User: Which surface of the target, the uncharacterized Aquifex aeolicus protein aq_2172, does this minibinder cover?

Target: SENYVRSLEKLKEEITVRSELKGVEIQLYGEKGLEWRIQGKTLTYADNQVVINEPVIRTQDYTITSEKLYMNKKTRKGRLEGNVEIRGPNLYLRTTNAYIDLVKNISWGYNELILRKDTNVIKGRGFKIFFKPFKVQINEVESIHTTS

Starting binder: MTVEERIRKALRERFGVERVDFEYDEETEELIVSIIYPSDDARRIAEISEAVHEVLEGRDKLVIITPGPDGSASIEFFFDDPEHRRRR

Computed backbone of the complex, before any changes:
């Protein structure tokens, strides 16, 4: 578990906010300005469907990454597929698939997950995260390990 | 001044963008604004996006940015404009 915890902390430290245009980018604005920024390696879109490979989805304090994002650009609802990671202040969540709603500013999933929050490492199944204001819920907790 | 005229003015005066293409999608009821900017500098692109957002006065907007050849950037702005036909 010590190697596992160090791996999570290292992954958290490796997240960077990029200011350079290195691929494709989608910016989602609301009444108060830029709310979400989505960067990715490649983008395909037709009608309202957007598919982004290797997405990095950012808001003020949180970053979401995965292998692929399928999103409807008009509803701003989407699905994250493959190695999903959600990072923020004292927060790291990893799971296989997740859903997002960037109007309601939420993410949720039904699969197994690992969550590090503060000093706790939690394994569970099913989650919901609210980003504004922040709240995290785990449906079924399977284990809790506290680090010091 | 129409929203299109305001966007043209802001882009020309602040960024030297002379060609601004407008398209209205009847099925989605969206106004689509397209430009090619001769730089892929992320800071400049962000300034362009903010300038268009200011014209929109906080309406919902989506921006798609794709790198182009020779260091250019293709920038597309999408916003709901269900009143479009009544304005014209």
């Amino acid at each position: 578990s010590e190697n596992y915890v160090r791996s999570l902390e290292k992954l958290k430290e490796e997240i960077t906010v990029r200011s350079e245009l290195k691929g494709v980018e989608i910016q989602l604005y609301g009444e108060k300005g830029l709310e979400w920024r989505i960067q990715g390696k490649t983008l395909t879109y037709a009608d309202n469907q957007v598919v982004i490979n290797e997405p990095v989805i950012r808001t003020q304090d949180y970053t979401i990454t995965s292998e692929k994002l399928y999103m409807n650009k008009k509803t701003r609802k989407g699905r994250l597929e493959g190695n999903v990671e959600i990072r923020g202040p004292n927060l790291y969540l990893r799971t296989t698939n997740a859903y997002i709603d960037l109007v309601k500013n939420i993410s949720w999933g039904y699969n197994e997950l690992i969550l590090r929050k503060d000093t706790n490492v939690i394994k569970g199944r099913g989650f919901k995260i609210f980003f504004k204001p922040f709240k995290v819920q785990i449906n079924e907790v399977e284990s809790i390990h506290t680090t010091s | 001044m129409t929203v299109e005229e305001r966007i043209r003015k802001a882009l020309r005066e602040r960024f030297g963008v002379e060609r601004v293409d407008f398209e209205y999608d009847e099925e989605t009821e969206e106004l689509i604004v397209s430009i090619i900017y001769p730089s892929d500098d992320a800071r400049r692109i962000a300034e362009i996006s903010e300038a268009v957002h200011e014209v929109l006065e906080g309406r919902d907007k989506l921006v798609i940015i794709t790198p182009g050849p020779d260091g250019s950037a293709s920038i597309e702005f999408f916003f709901d404009d269900p009143e479009h036909r009544r304005r014209r």

Advisor: It covers the target strand from Val24 to Tyr29, its flanking loops, and nearby Tyr45, Lys73 and Lys74. The binder's third strand pairs with that strand through backbone hydrogen bonds, while its second helix lies over target Gln27 and Tyr29. All structures and outcomes here are computed, with nothing measured in a lab. Each trial changes the binder that is best so far, called the reference.

User: Should I expect proline 67 to threonine with alanine 73 to isoleucine to boost binding?

Advisor: No, expect a decline. On the third strand, Thr67 gains a backbone hydrogen bond to target Gly23, but binder positions 65 and 67 both stop resting on target Leu21. The new isoleucine finds no lasting partner. Losing hydrophobic cover on that leucine may be the cost.

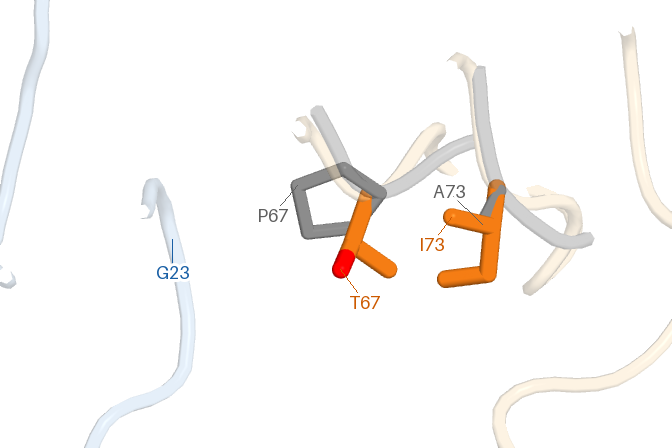
Proline 67 to threonine and alanine 73 to isoleucine, old binder overlaid on the new pose, with old side chains gray, new ones orange and target Gly23 blue. Here and below, any dashes link polar atoms that lie close in one sampled model; the text counts only contacts that most of the models share.

User: Up, down or flat: how do glutamate 27 to aspartate, glutamate 30 to threonine and histidine 53 to serine affect binding?

Advisor: Down, in the prediction. Binder position 30 trades its salt bridge with target Lys73 for a hydrogen bond to Lys74. The helix's new serine keeps target Tyr29 but loses Gly30 and Gly33, while loop position 27 stays unengaged. No single change can be blamed.

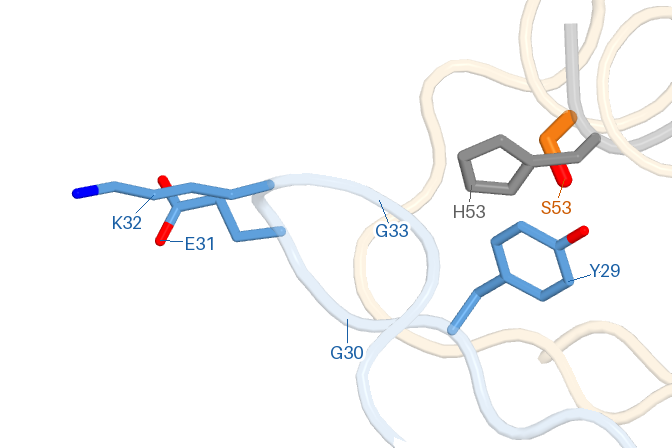
Histidine 53 to serine, beside target Tyr29 through Gly33.

User: Tell me whether glutamate 50 to leucine with histidine 53 to alanine improves affinity.

Advisor: No, predicted affinity is steady. Both helix positions now meet target Leu8, and the leucine also reaches target Leu11 and Lys12. This nonpolar contact may offset the histidine's lost hydrogen bond.

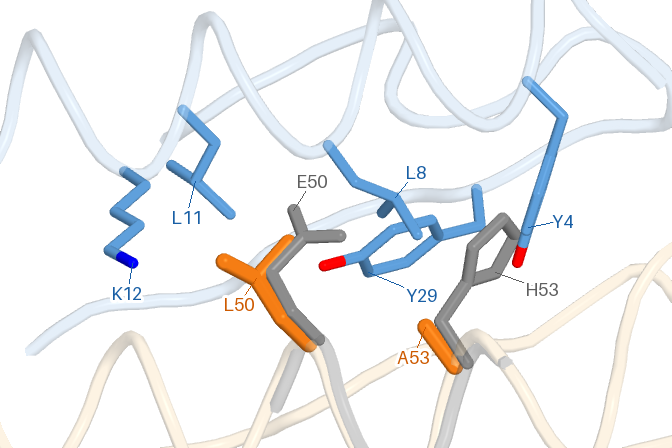
Glutamate 50 to leucine and histidine 53 to alanine, overlaid near target Leu8, Leu11 and Tyr29.

User: Compared with the reference, does histidine 53 to serine alone improve binding?

Advisor: No, modelled binding is on a par. Serine still lies against target Tyr29, so the histidine's hydrogen bond to the target Gly30 backbone appears dispensable.

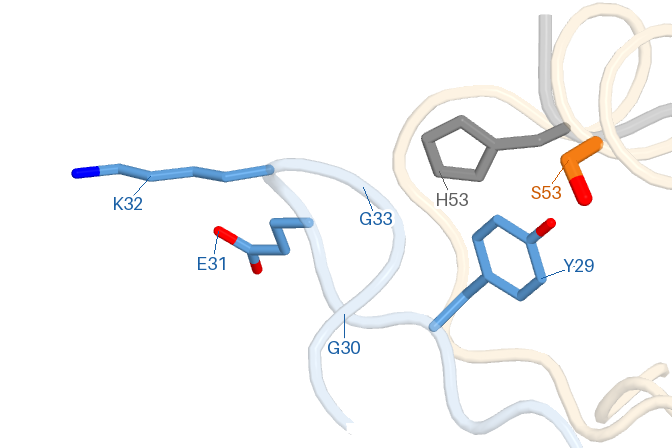
Histidine 53 to serine, with target Tyr29, Gly30 and Gly33.

User: Should I expect glutamate 30 to serine to boost binding?

Advisor: No, expect no change. This second-strand position gives up its salt bridge to target Lys73 and hydrogen-bonds to Lys74, which may compensate.

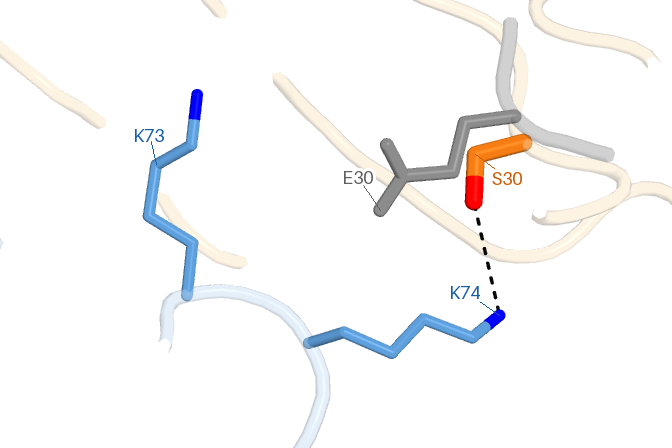
Glutamate 30 to serine, with target Lys73 and Lys74.

User: Up, down or flat for glutamate 50 to tyrosine with proline 67 to leucine?

Advisor: Down, as computed. The tyrosine settles against target Tyr29 and Leu34, and the leucine against target Lys22 and Gly23. Yet binder positions 65 and 67 again lose target Leu21, suggesting that proline helps seat this end of the strand, though neither trial isolates it.

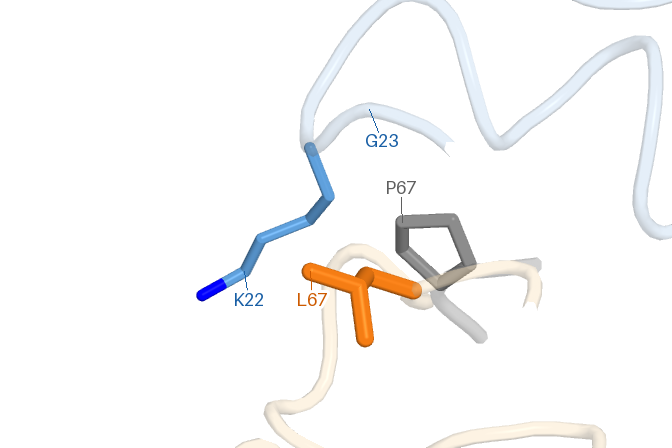
Proline 67 to leucine, overlaid near target Lys22 and Gly23.

User: Does aspartate 60 to glutamate improve affinity?

Advisor: No, predicted affinity drops. Either loop residue only grazes target Tyr29, Gly30 and Arg76, so local contacts do not explain it. Elsewhere, binder Glu27 nears the like-charged target Asp47, and binder Ile65 loses target Glu25.

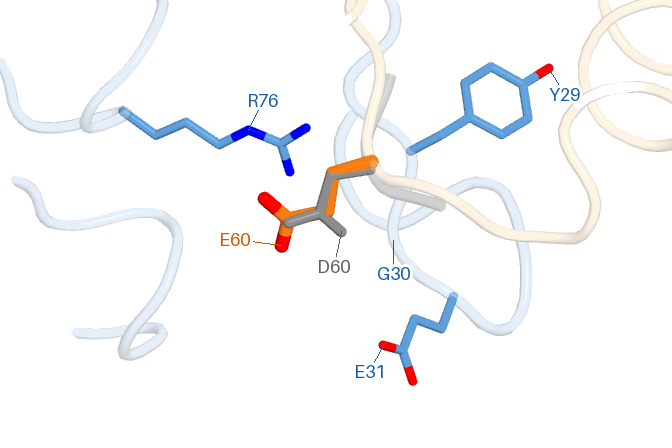
Aspartate 60 to glutamate, with target Tyr29, Glu31 and Arg76.

User: Against the reference, do leucine 62 to isoleucine, isoleucine 64 to tyrosine and glutamate 76 to tryptophan improve binding?

Advisor: No, computed binding is comparable. The binder shifts, with the tyrosine reaching beyond target Tyr45 to Ile15, Ile26 and Leu43. The tryptophan meets target Leu11 and Ile15 in place of a hydrogen bond to Tyr45. Binder position 62 loses target Ile26 and binder Ile65 loses target Leu21, so the large rings may merely relocate contact.

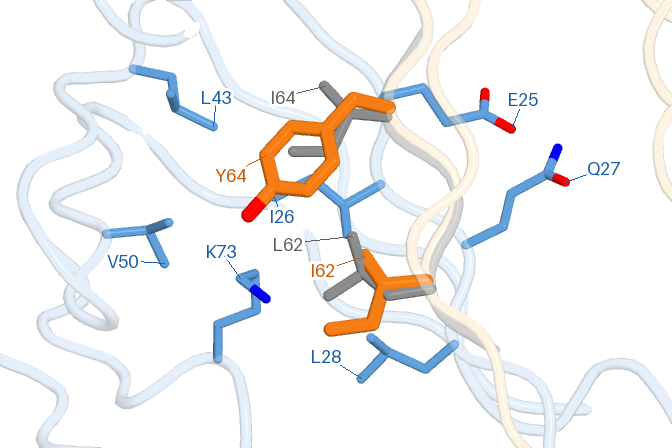
Isoleucine 64 to tyrosine and leucine 62 to isoleucine, overlaid near target Ile26, Leu28 and Leu43.

User: Should I expect aspartate 40 to threonine to boost binding?

Advisor: Yes, a boost is predicted, and this becomes the reference. Aspartate only brushes target Leu21, whereas threonine forms a backbone-to-backbone hydrogen bond with it. A neutral side chain may let this binder loop settle more easily beside the acidic target Glu20.

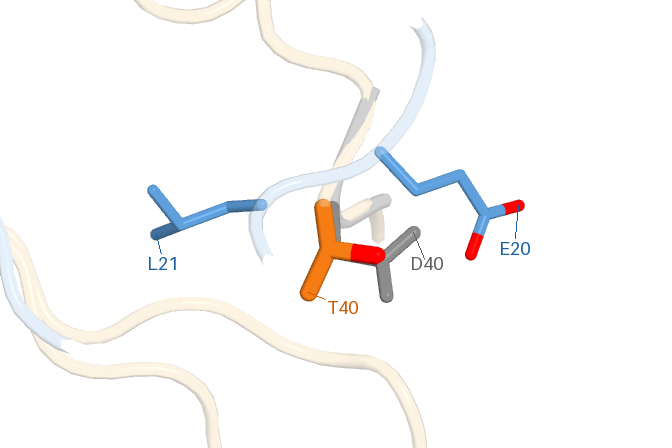
Aspartate 40 to threonine, with target Glu20 and Leu21.

User: Up, down or flat for alanine 46 to serine?

Advisor: Flat, in the prediction. This helix alanine skims target Tyr29. Serine also comes near target Gln27 and Arg37, but its hydroxyl gains no hydrogen bond to them.

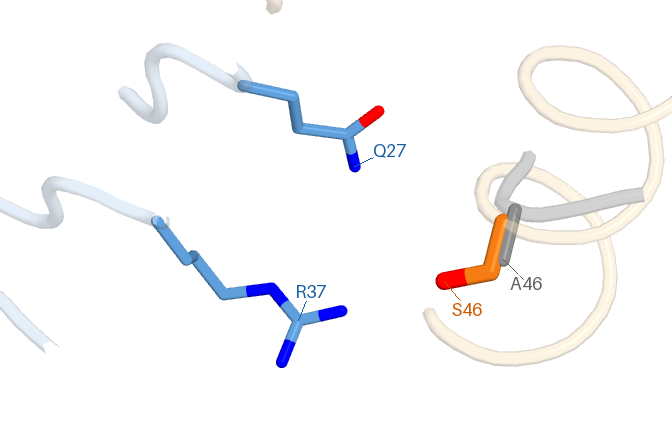
Alanine 46 to serine, with target Gln27 and Arg37.

User: Does glutamate 30 to glutamine with glycine 58 to asparagine improve affinity?

Advisor: No, modelled affinity holds steady. Glutamine leans on target Lys74, replacing the reference's salt bridges to Lys73 and Lys74, and the loop asparagine makes fuller contact with target Glu31. Again, the charge at binder position 30 seems optional.

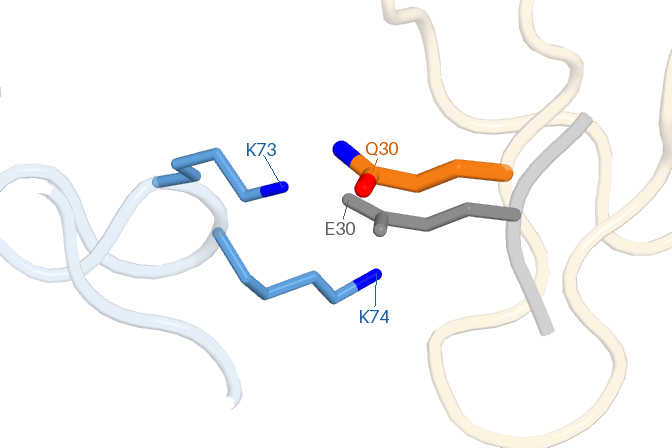
Glutamate 30 to glutamine, with target Lys73 and Lys74.

User: Compared with the reference, does glycine 58 to aspartate with leucine 62 to glutamine bind better?

Advisor: No, predicted binding declines. The aspartate puts negative charge beside target Glu31. The glutamine hydrogen-bonds to the target Lys73 backbone but loses Ile26, leaving a polar group against Leu28. Repulsion, poorer hydrophobic packing or both could be responsible.

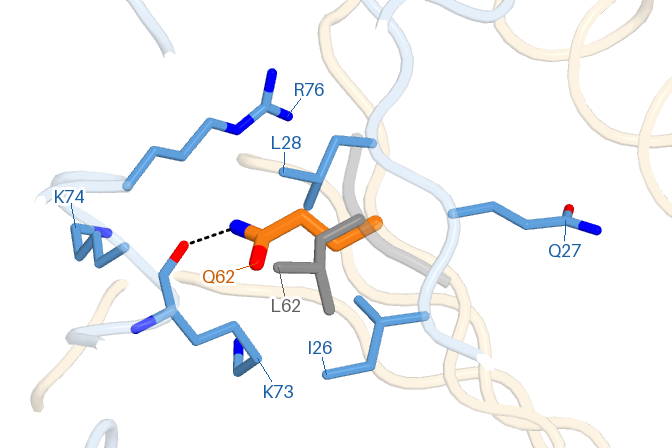
Leucine 62 to glutamine, with target Ile26, Leu28 and Lys73.

User: Should I expect threonine 28 to valine with valine 63 to methionine to boost binding?

Advisor: No, expect a large decline. Binder loop position 28 loses its backbone hydrogen bond to target Lys74. Methionine keeps the strand pairing with target Gln27 but loses Tyr29, and binder Ala42 loses a backbone bond to target Ser19. The longer side chain may fit poorly, but the two changes are not separated.

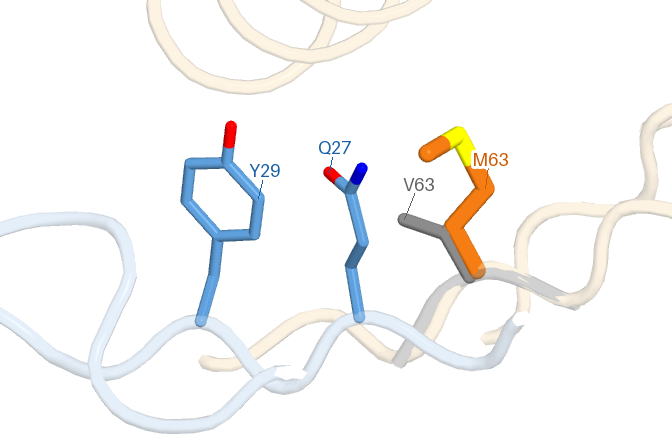
Valine 63 to methionine, with target Gln27 and Tyr29.

User: Up, down or flat for threonine 40 to tyrosine with serine 49 to leucine?

Advisor: Far down, as modelled. The binder moves, and the tyrosine bonds to the target Gly23 backbone instead of Leu21. Leucine cannot reproduce serine's hydrogen bond to target Gln27 and also loses Tyr29. Extra bulk at either site may unseat the binder.

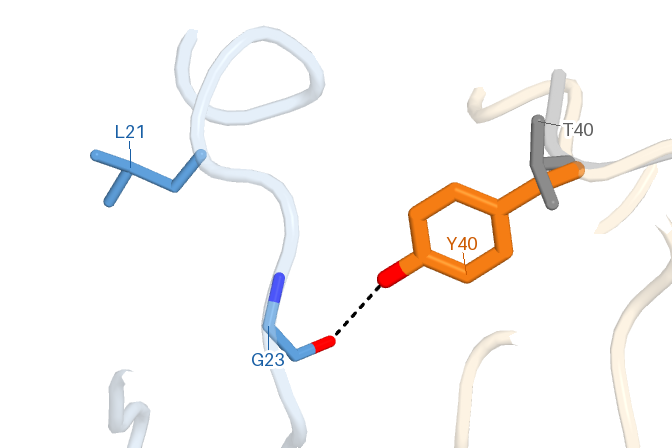
Threonine 40 to tyrosine, overlaid near target Leu21 and Gly23.

User: Does threonine 40 to aspartate with lysine 61 to isoleucine improve affinity?

Advisor: Yes, predicted affinity improves, making this the reference. Position 40 reverts and loses its bond to target Leu21, leaving binder Ile61 as the only difference from the start, so it earns the credit. It keeps lysine's backbone bonds to target Tyr29 and Arg76 and adds no contact. Perhaps its branched side chain steadies the strand, or removing positive charge near that arginine helps.

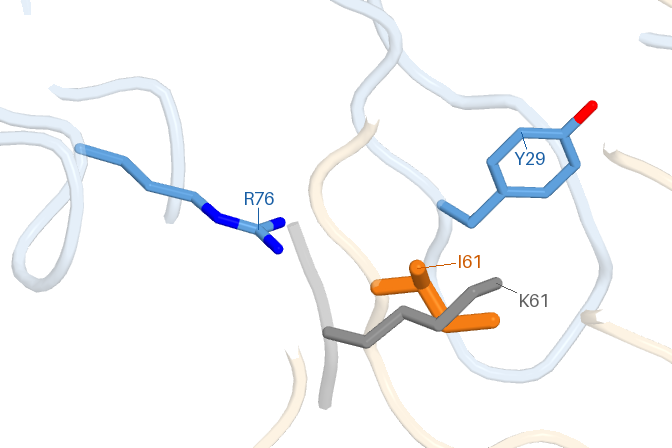
Lysine 61 to isoleucine, with target Tyr29 and Arg76.

User: Against the reference, do aspartate 40 to threonine, threonine 66 to isoleucine and histidine 84 to tyrosine improve binding?

Advisor: Yes, computed binding improves slightly, and all three carry forward. Binder Thr40 regains its backbone bond to target Leu21 and hydrogen-bonds to Glu20. Isoleucine, like the threonine it replaces, rests on target Val24, but is a more hydrophobic partner. Binder position 84 stays off the interface, and binder Asp80 loses its salt bridge to target Lys74. Only the position 40 change has support on its own.

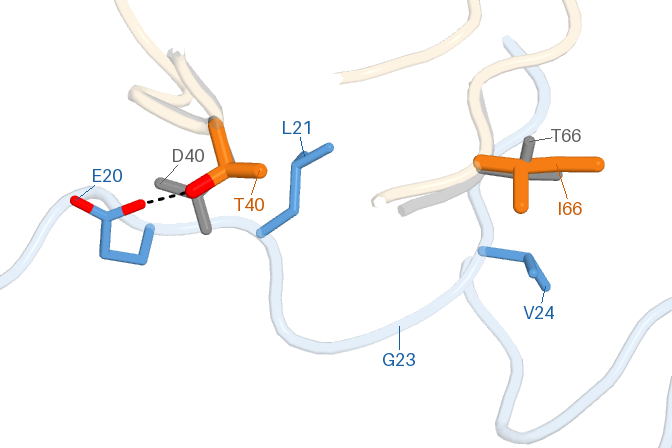
Aspartate 40 to threonine and threonine 66 to isoleucine, with target Glu20, Leu21 and Val24.

User: Should I expect threonine 28 to alanine with serine 49 to lysine to boost binding?

Advisor: No, expect a steep decline. Lysine keeps a hydrogen bond to target Gln27 and adds a salt bridge with Glu25, yet binder positions 49 and 50 both leave target Tyr29. Alanine touches target Lys74 without the former backbone bond. That loss, or a long side chain displacing the helix, may outweigh the new charge pair.

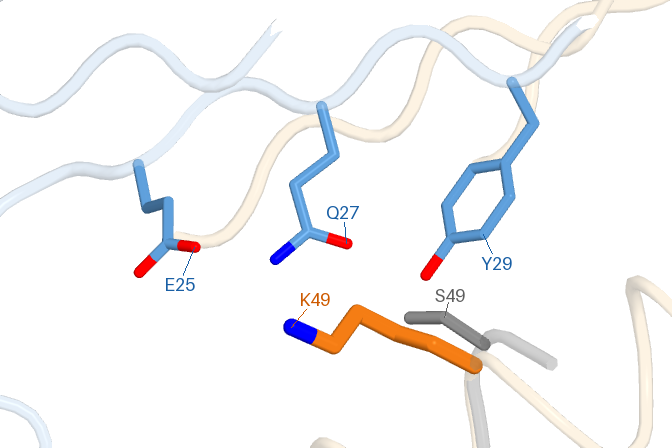
Serine 49 to lysine, with target Glu25, Gln27 and Tyr29.

User: Up, down or flat for aspartate 60 to asparagine, valine 63 to leucine and glutamate 76 to methionine?

Advisor: Flat, by prediction. Binder position 60 remains peripheral, and position 76 loses its hydrogen bond to target Tyr45. Leucine preserves valine's contacts with both target Gln27 and Tyr29, which may be why it is tolerated.

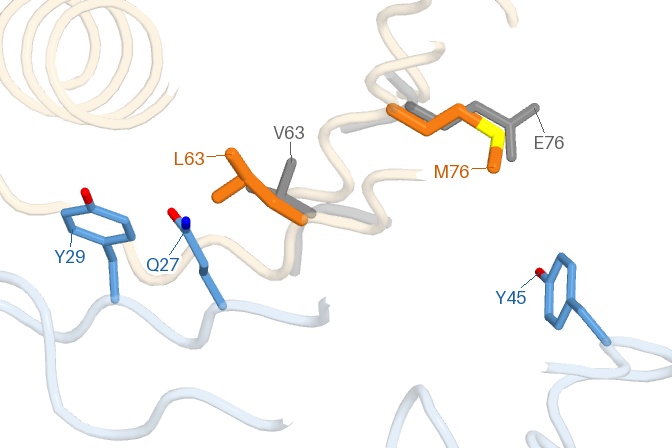
Valine 63 to leucine and glutamate 76 to methionine, with target Gln27, Tyr29 and Tyr45.

User: Does isoleucine 45 to methionine with isoleucine 61 to methionine improve affinity?

Advisor: No, expected affinity is steady. Helix position 45 loses target Leu21, while binder Met61 keeps the strand pairing, lies against target Tyr29 and bonds through its backbone to target Arg76. The gains and losses may cancel.

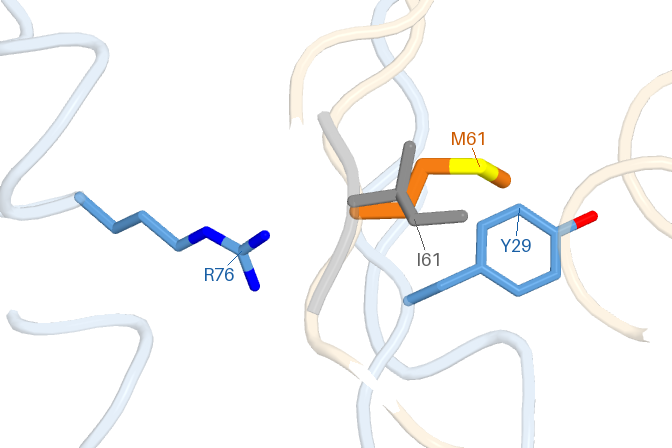
Isoleucine 61 to methionine, with target Tyr29 and Arg76.

User: Which design is best overall?

Advisor: It carries aspartate 40 to threonine, lysine 61 to isoleucine, threonine 66 to isoleucine and histidine 84 to tyrosine. Its predicted binding is far better than the start's, and its interface is modelled with confidence.

Final binder: MTVEERIRKALRERFGVERVDFEYDEETEELIVSIIYPSTDARRIAEISEAVHEVLEGRDILVIIIPGPDGSASIEFFFDDPEYRRRR

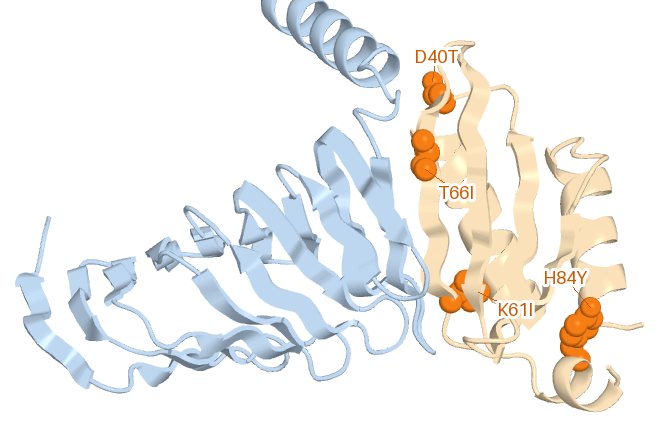
The whole final complex, target pale blue and binder pale orange, with side chains that differ from the start as orange spheres.

User: What does this target want from a binder?

Advisor: The predictions favor a hydrophobic strand whose positions 61, 63 and 65 pair with the backbone of target Tyr29, Gln27 and Glu25. On the binder, that means isoleucine or perhaps methionine at 61, an aliphatic residue at 62 against target Leu28, valine or leucine at 63, and isoleucine at 65. They also favor threonine at binder position 40 beside target Glu20 and Leu21, and a small polar serine at binder position 49 over target Gln27 and Tyr29. Binder positions 30, 46 and 53 appear more forgiving.

The predictions disfavor glutamate at binder position 60. They also count against bulk at 49, a polar residue at 62, an acid at 58, and replacing binder Thr28 or Pro67, although those warnings all come from combined changes. New contacts seem to bring little when they displace existing ones on target Leu21 or Tyr29.